# Fitting a two-helix minibinder to an HTH AsnC-type protein

The site on this HTH AsnC-type domain-containing protein poses a mixed chemical problem. Its strands, loops and a nearby helix offer oily side chains interspersed with charges and exposed backbone groups. A binder has to cover the oily patches while replacing the hydrogen bonds that polar groups lose when water is displaced.

Target sequence: MGDLPQISEAAGGRTPGGAPDGGSSAGASGVPSGPMALDAIDRQIIALLHENARIPNVDLARAVGVSPSTCLARVRSLRERGVITRYTAEINPLALGFTLQALVSVRIRPGARHLMEQISDELRTQPEVAQLFFLGGSEDFLIHVRVRDSEHVRQFVLKNLSANPAVALTETNLVFEHHTALSAGLRTVL

Starting binder, 66 residues: SLIAELRALLRELRGINDQMMELWAKMAEVPEGSPEMKEYEAQEEDIVIQNQETFQKILALMEALQ

Computed backbone of the complex, before any changes:
Amino acid sequence: MGDLPQISEAAGGRTPGGAPDGGSSAGASGVPSGPMALDAIDRQIIALLHENARIPNVDLARAVGVSPSTCLARVRSLRERGVITRYTAEINPLALGFTLQALVSVRIRPGARHLMEQISDELRTQPEVAQLFFLGGSEDFLIHVRVRDSEHVRQFVLKNLSANPAVALTETNLVFEHHTALSAGLRTVL
Amino acid sequence: SLIAELRALLRELRGINDQMMELWAKMAEVPEGSPEMKEYEAQEEDIVIQNQETFQKILALMEALQ
């Protein structure tokens, strides 16, 4: 199975039965309130998907103690509420020849700070990005990247940051390795 | 604060990067295997050690801030 199939079930999290009435129903105690409220089943689903996003729904449902249809509805609700933002794969950077590391500091234009979450989400989809950390003050976030060489980091910055009008400034600092062969390669390219 | 420490380490990393770039420019001007190259290679190794130490401190602070 490649990418995770789409979720078609209705939102879950409703309490068992009881007549709905004018609103003091204690039945809401098991239903999350607010945009990010998570109950125990939601938290279990998140933990299992975090370990293995390709877990079959029937196995996920069994593990958290709900029906498969309830489980699908819960997962769909978590996606619709933005709790689950995307599914990804972790790729071994050495398989791509990414042996050079760098830290890229980024400042976002003051008028574009409302876009920071969107920009960071897009950056996290890039194979070069190992980690991304939000900062305050003179830098807005710090990106840990793995690349093949200095030209690759330059292209990454150009494509993903310099081309973005929301980005005011970037600064790239290389992480050097102890191996003489890597150092000689960097001298040749730089 | 931890953020202030992180910024100080980032400035230190920039200085180490600048030192390496200057050193590599010097290395490009001397023959492989020369006594001058051997001295530069020793300096390069010291810079790599400093760079790695500073990077590891940065990673540790980033983990603590999460």

All structures and effects here come from computation, and none from experiment. Each round mutates the current lead, initially the starting binder, and is judged against it.

## Round 1: F55M

Problem: What happens when F55M puts a flexible chain in place of a ring on the binder's second helix?

Solution: The mutation is predicted to weaken binding greatly, leaving no reliable pose. The binder's Phe55 rests against target Gln101, Leu103, His144 and Val175. Methionine is also hydrophobic, but probably cannot fill this space as a broad, rigid ring does.

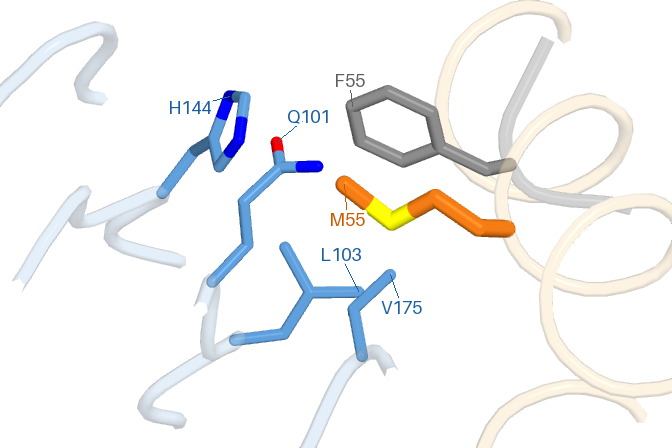
F55M beside target Gln101, Leu103, His144 and Val175, with the old side chain gray, the new one orange and target residues blue. The close-ups each come from a single predicted structure, whose polar contacts are dashed; some don't hold up in repeat predictions, and the text doesn't count them.

## Round 2: L13Y and N51Y

Problem: How does the binder fare with a tyrosine on each helix, through L13Y and N51Y?

Solution: Predicted binding weakens sharply, and the placement becomes uncertain. The binder's Leu13 lies against target Leu103 and Asn173, while its Asn51 hydrogen-bonds to the backbone of target Leu174 and Phe176. Tyrosine is unlikely to reproduce those bonds, although this pair cannot show which mutation does the damage.

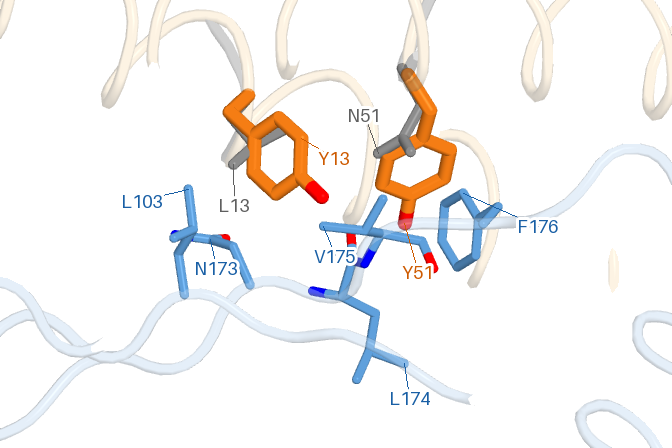
L13Y and N51Y with target Leu103, Asn173, Leu174, Val175 and Phe176.

## Round 3: I49N

Problem: What does I49N, a change from oily to polar on the second helix, do?

Solution: It is predicted to weaken binding severely, with no dependable pose. The binder's Ile49 only grazes target His178, so the contacts do not explain so large an effect. Asparagine's poor helix propensity may contribute.

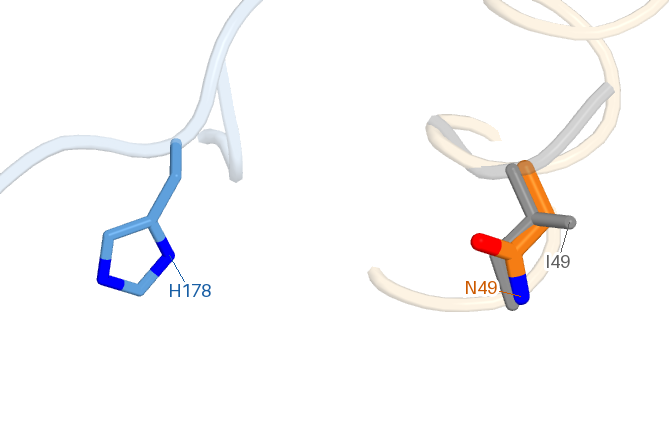
I49N next to target His178.

## Round 4: Q66L

Problem: How does the binder respond when Q66L makes its last residue hydrophobic?

Solution: A much weaker interaction is predicted, and the binder finds no clear position. Its Gln66 merely brushes target Gln131 and Phe133. Leucine might seem a natural neighbor for that aromatic ring, and such light contacts leave the loss unexplained.

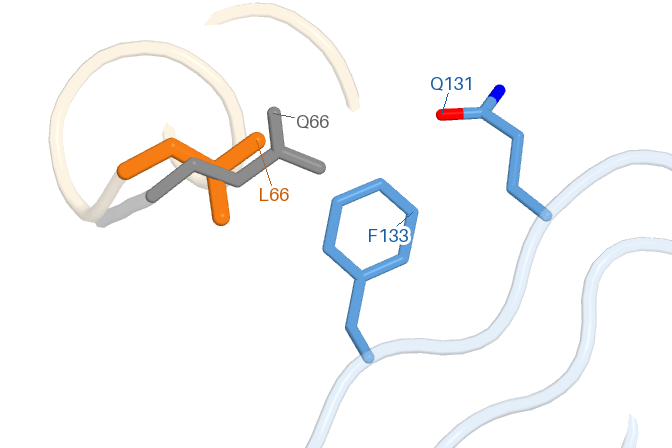
Q66L near target Gln131 and Phe133.

## Round 5: N17I

Problem: What follows when N17I replaces an amide on the first helix with a branched hydrocarbon?

Solution: This mutation is predicted to weaken binding greatly, and the pose is no longer trustworthy. The binder's Asn17 sits against target Asn173 and Phe176 and hydrogen-bonds to the backbone of target Leu174. Isoleucine's side chain cannot make that bond, so it probably leaves a covered backbone group without a partner.

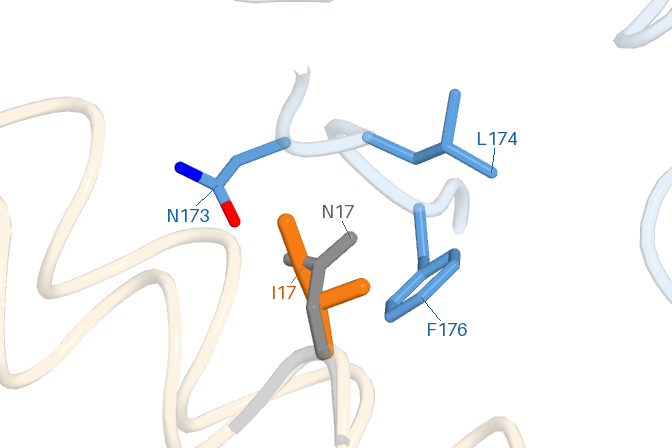
N17I with target Asn173, Leu174 and Phe176.

## Round 6: N51L

Problem: What is the effect of N51L, which roughly preserves size on the second helix?

Solution: Binding is predicted to weaken drastically, with no settled pose. Besides bonding to the backbone of target Leu174 and Phe176, the binder's Asn51 nestles against target Val175 and Phe176. Leucine offers a similar shape without the amide, which suggests that the hydrogen bonds are what this position needs.

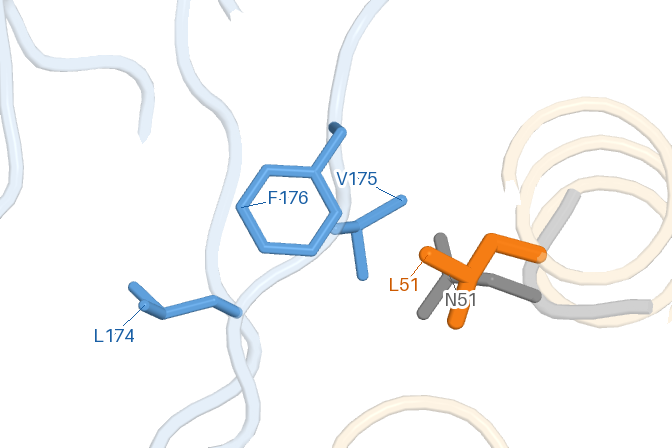
N51L beside target Leu174, Val175 and Phe176.

## Round 7: L13H

Problem: How does a small polar ring, introduced by L13H, suit the first helix?

Solution: The model predicts far weaker binding and cannot place the binder confidently. The binder's Leu13 covers target Leu103 and Asn173. Histidine may be too polar to bury beside the target's leucine, a drawback that the tyrosine hydroxyl of round 2 could share.

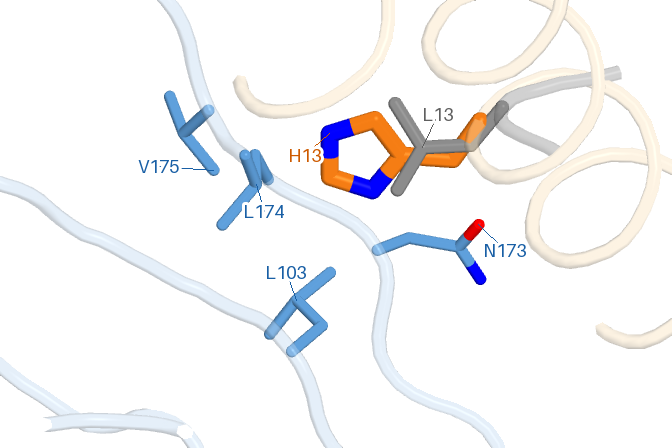
L13H with target Leu103, Asn173, Leu174 and Val175.

## Round 8: E63A

Problem: What comes of trimming a glutamate near the end of the second helix with E63A?

Solution: The mutation is predicted to strengthen binding, and this variant becomes the current lead. Neither Glu63 nor Ala63 of the binder holds a steady contact with the target, so direct contacts do not explain the gain. Removing a negative charge may help indirectly.

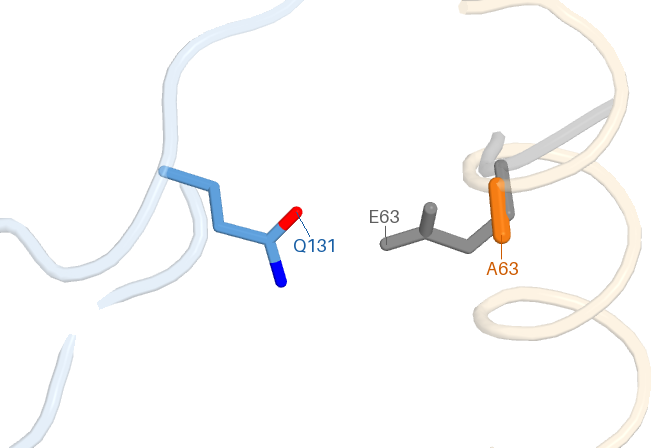
E63A and target Gln131.

## Round 9: L10A and R14K

Problem: What do L10A and R14K, both shortening side chains on the first helix, do together?

Solution: They are predicted to weaken binding markedly, leaving the pose unresolved. The binder's Leu10 leans on target Leu142, and its Arg14 forms a salt bridge with target Glu171. Alanine may leave a gap, while lysine keeps the charge but has fewer ways to hydrogen-bond. Either could be responsible.

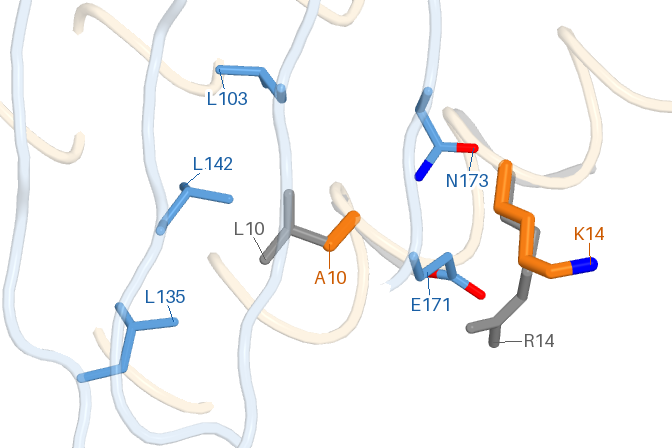
L10A and R14K with target Leu103, Leu135, Leu142, Glu171 and Asn173.

## Round 10: A63N

Problem: What changes when A63N puts a neutral amide in place of the current lead's new alanine?

Solution: Predicted binding is essentially unchanged, so Ala63 stays. The binder's Asn63 skims target Gln131. Farther away, its Arg14 gains hydrogen bonds to target Asn173 and the Thr172 backbone, without net benefit. That two neutral residues do equally well fits the idea that losing the charge helped in round 8.

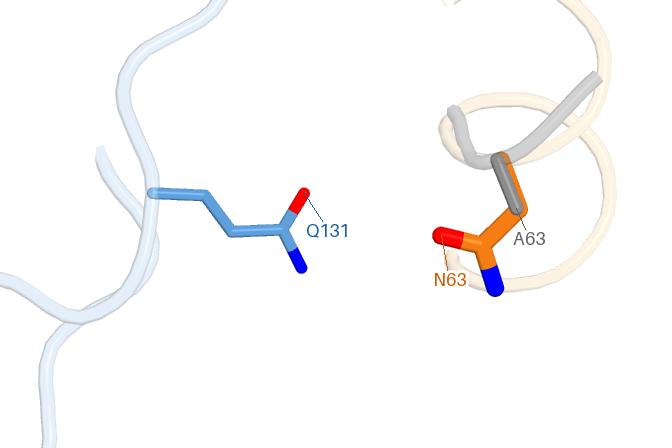
A63N near target Gln131.

## Round 11: L6Q

Problem: What happens when L6Q adds polarity early in the first helix?

Solution: It is predicted to weaken binding greatly, and no convincing pose emerges. The binder's Leu6 has only a glancing contact with target Leu135, too little to explain the result. It may also help hold the binder's helices together, a job less suited to glutamine.

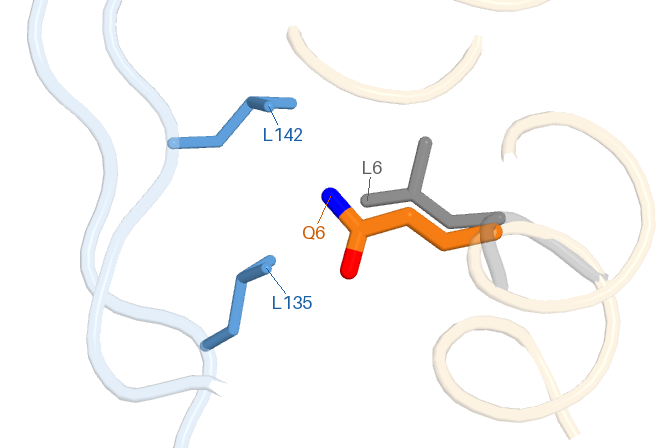
L6Q with target Leu135 and Leu142.

## Round 12: E44Y and Q66E

Problem: How does the binder fare when E44Y removes one negative charge and Q66E adds another at the tail?

Solution: The pair is predicted to weaken binding severely, with the docking left in doubt. In the current lead, Glu44 forms a salt bridge with target Arg187, and Gln66 now rests on target Phe133. Tyrosine cannot keep the bridge, and glutamate brings charge to an oily ring, but their effects cannot be separated.

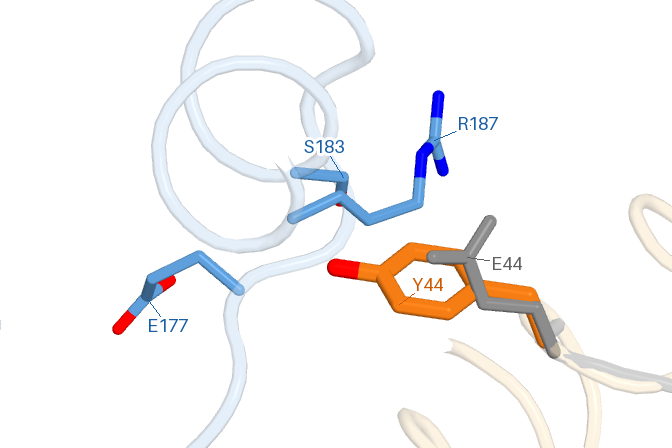
E44Y with target Glu177, Ser183 and Arg187.

## Round 13: W24Y

Problem: What does W24Y, exchanging one aromatic residue for another on the first helix, do?

Solution: The mutation is predicted to weaken binding, though less drastically than the earlier losses. The binder's Trp24 spans target Phe176, Leu186, Arg187 and Leu190. Tyr24 keeps the other contacts but loses Phe176, suggesting that the larger double ring is needed to reach from the target's helix to that loop residue.

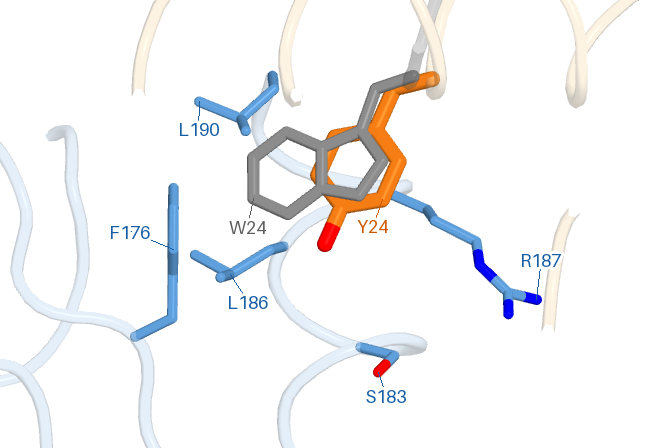
W24Y among target Phe176, Ser183, Leu186, Arg187 and Leu190.

## Round 14: A60K

Problem: What is the effect of adding a positive charge to the second helix with A60K?

Solution: It is predicted to leave binding about the same, and the current lead keeps Ala60. Neither side chain has a lasting contact with the target, so the lysine probably just extends into water.

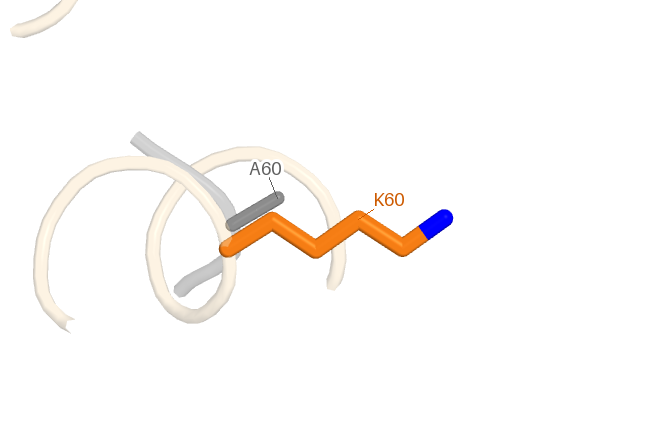
A60K, with no target residue close enough to be drawn.

## Round 15: N51E and Q52M

Problem: What follows when N51E and Q52M replace neighboring amides on the second helix?

Solution: Predicted binding weakens greatly, and the complex has no reliable arrangement. The binder's Asn51 and Gln52 both hydrogen-bond to the backbone of target Phe176, and Asn51 also to that of Leu174. Glutamate's carboxylate cannot donate a hydrogen bond, and methionine is a poor partner. Both are plausible causes, and Q52M is not tested alone.

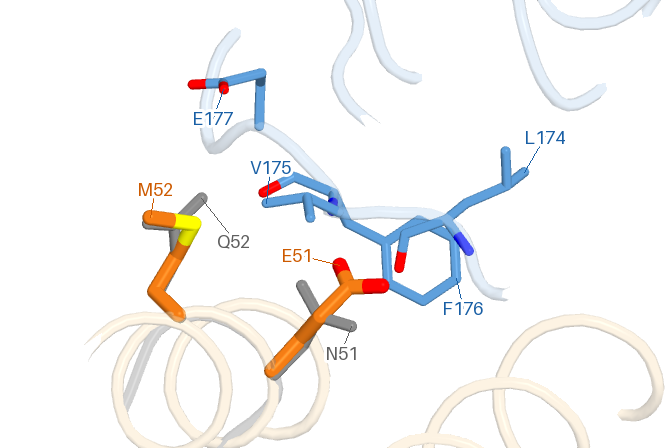
N51E and Q52M with target Leu174, Val175, Phe176 and Glu177.

## Round 16: N51L and Q66Y

Problem: How does N51L behave when Q66Y also places a ring at the binder's tail?

Solution: Together they are predicted to weaken binding sharply, without a credible pose. The binder again gives up the Asn51 bonds to the target backbone, and tyrosine replaces the Gln66 that lies on target Phe133. N51L alone causes a large loss in round 6, so this shows only that Q66Y does not rescue it.

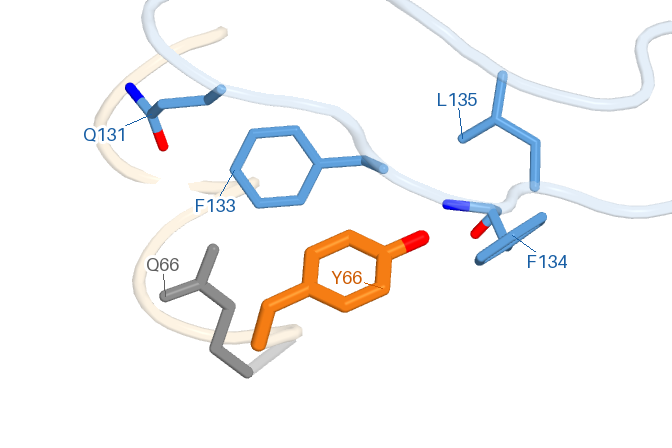
Q66Y near target Gln131, Phe133, Phe134 and Leu135.

## Round 17: L13F and M21F

Problem: What do two phenylalanines on the first helix, from L13F and M21F, do?

Solution: The pair is predicted to strengthen binding and becomes the current lead. The binder's Phe13 keeps leucine's contacts with target Leu103 and Asn173 and also reaches Leu174 and Val175. Its Phe21 stays on target Leu190 but loses methionine's contact with Phe176. A ring without the polar groups of histidine or tyrosine plausibly suits position 13, though neither mutation can be credited alone.

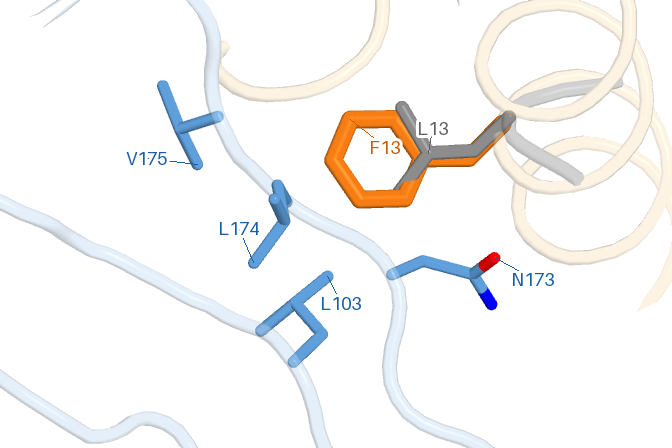
L13F with target Leu103, Asn173, Leu174 and Val175.

## What this target wants from a binder

The best design overall carries E63A, L13F and M21F, and is predicted to bind far more strongly than the starting binder, in a confident pose.

Final sequence: SLIAELRALLREFRGINDQMFELWAKMAEVPEGSPEMKEYEAQEEDIVIQNQETFQKILALMAALQ

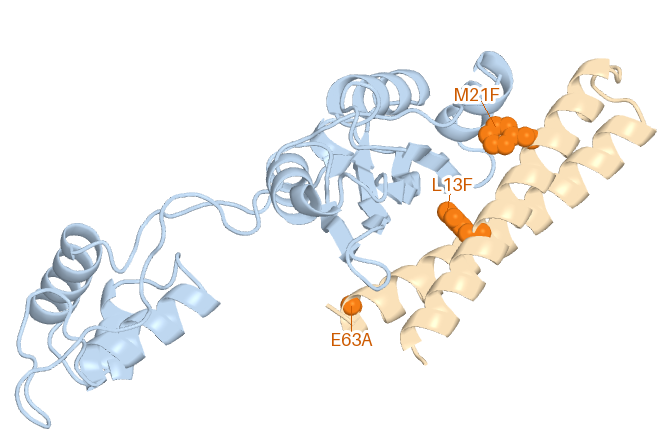
The final complex, with the target pale blue, the binder pale orange and side chains that differ from the start as orange spheres.

The predictions favor amides facing the backbone of target Leu174 and Phe176. The binder's Asn17 and Asn51 have the clearest support, since leaving either without its amide is enough to lose the pose, and its Gln52 bonds to the same stretch.

Around these bonds, they favor large hydrophobic side chains: the binder's Phe55 and Phe13 over target Leu103 and Val175, and its Trp24 between target Phe176 and the helix bearing Leu186. Phe21 is supported only together with Phe13. The binder's Leu6, Leu10 and Met62 extend the cover toward target Phe133, Leu135 and Leu142. Salt bridges from binder Arg14 to target Glu171 and from binder Glu44 to target Arg187 persist in the best design, although neither is tested alone. Binder position 63 does better with a small neutral residue than with glutamate, and position 60 accepts alanine or lysine.

The predictions argue against replacing the backbone-binding asparagines, shrinking the rings at binder positions 24 and 55, or putting a polar ring at 13. They also discourage treating light contact as freedom to mutate, since single changes at the binder's Leu6, Ile49 and Gln66 each bring a large predicted loss.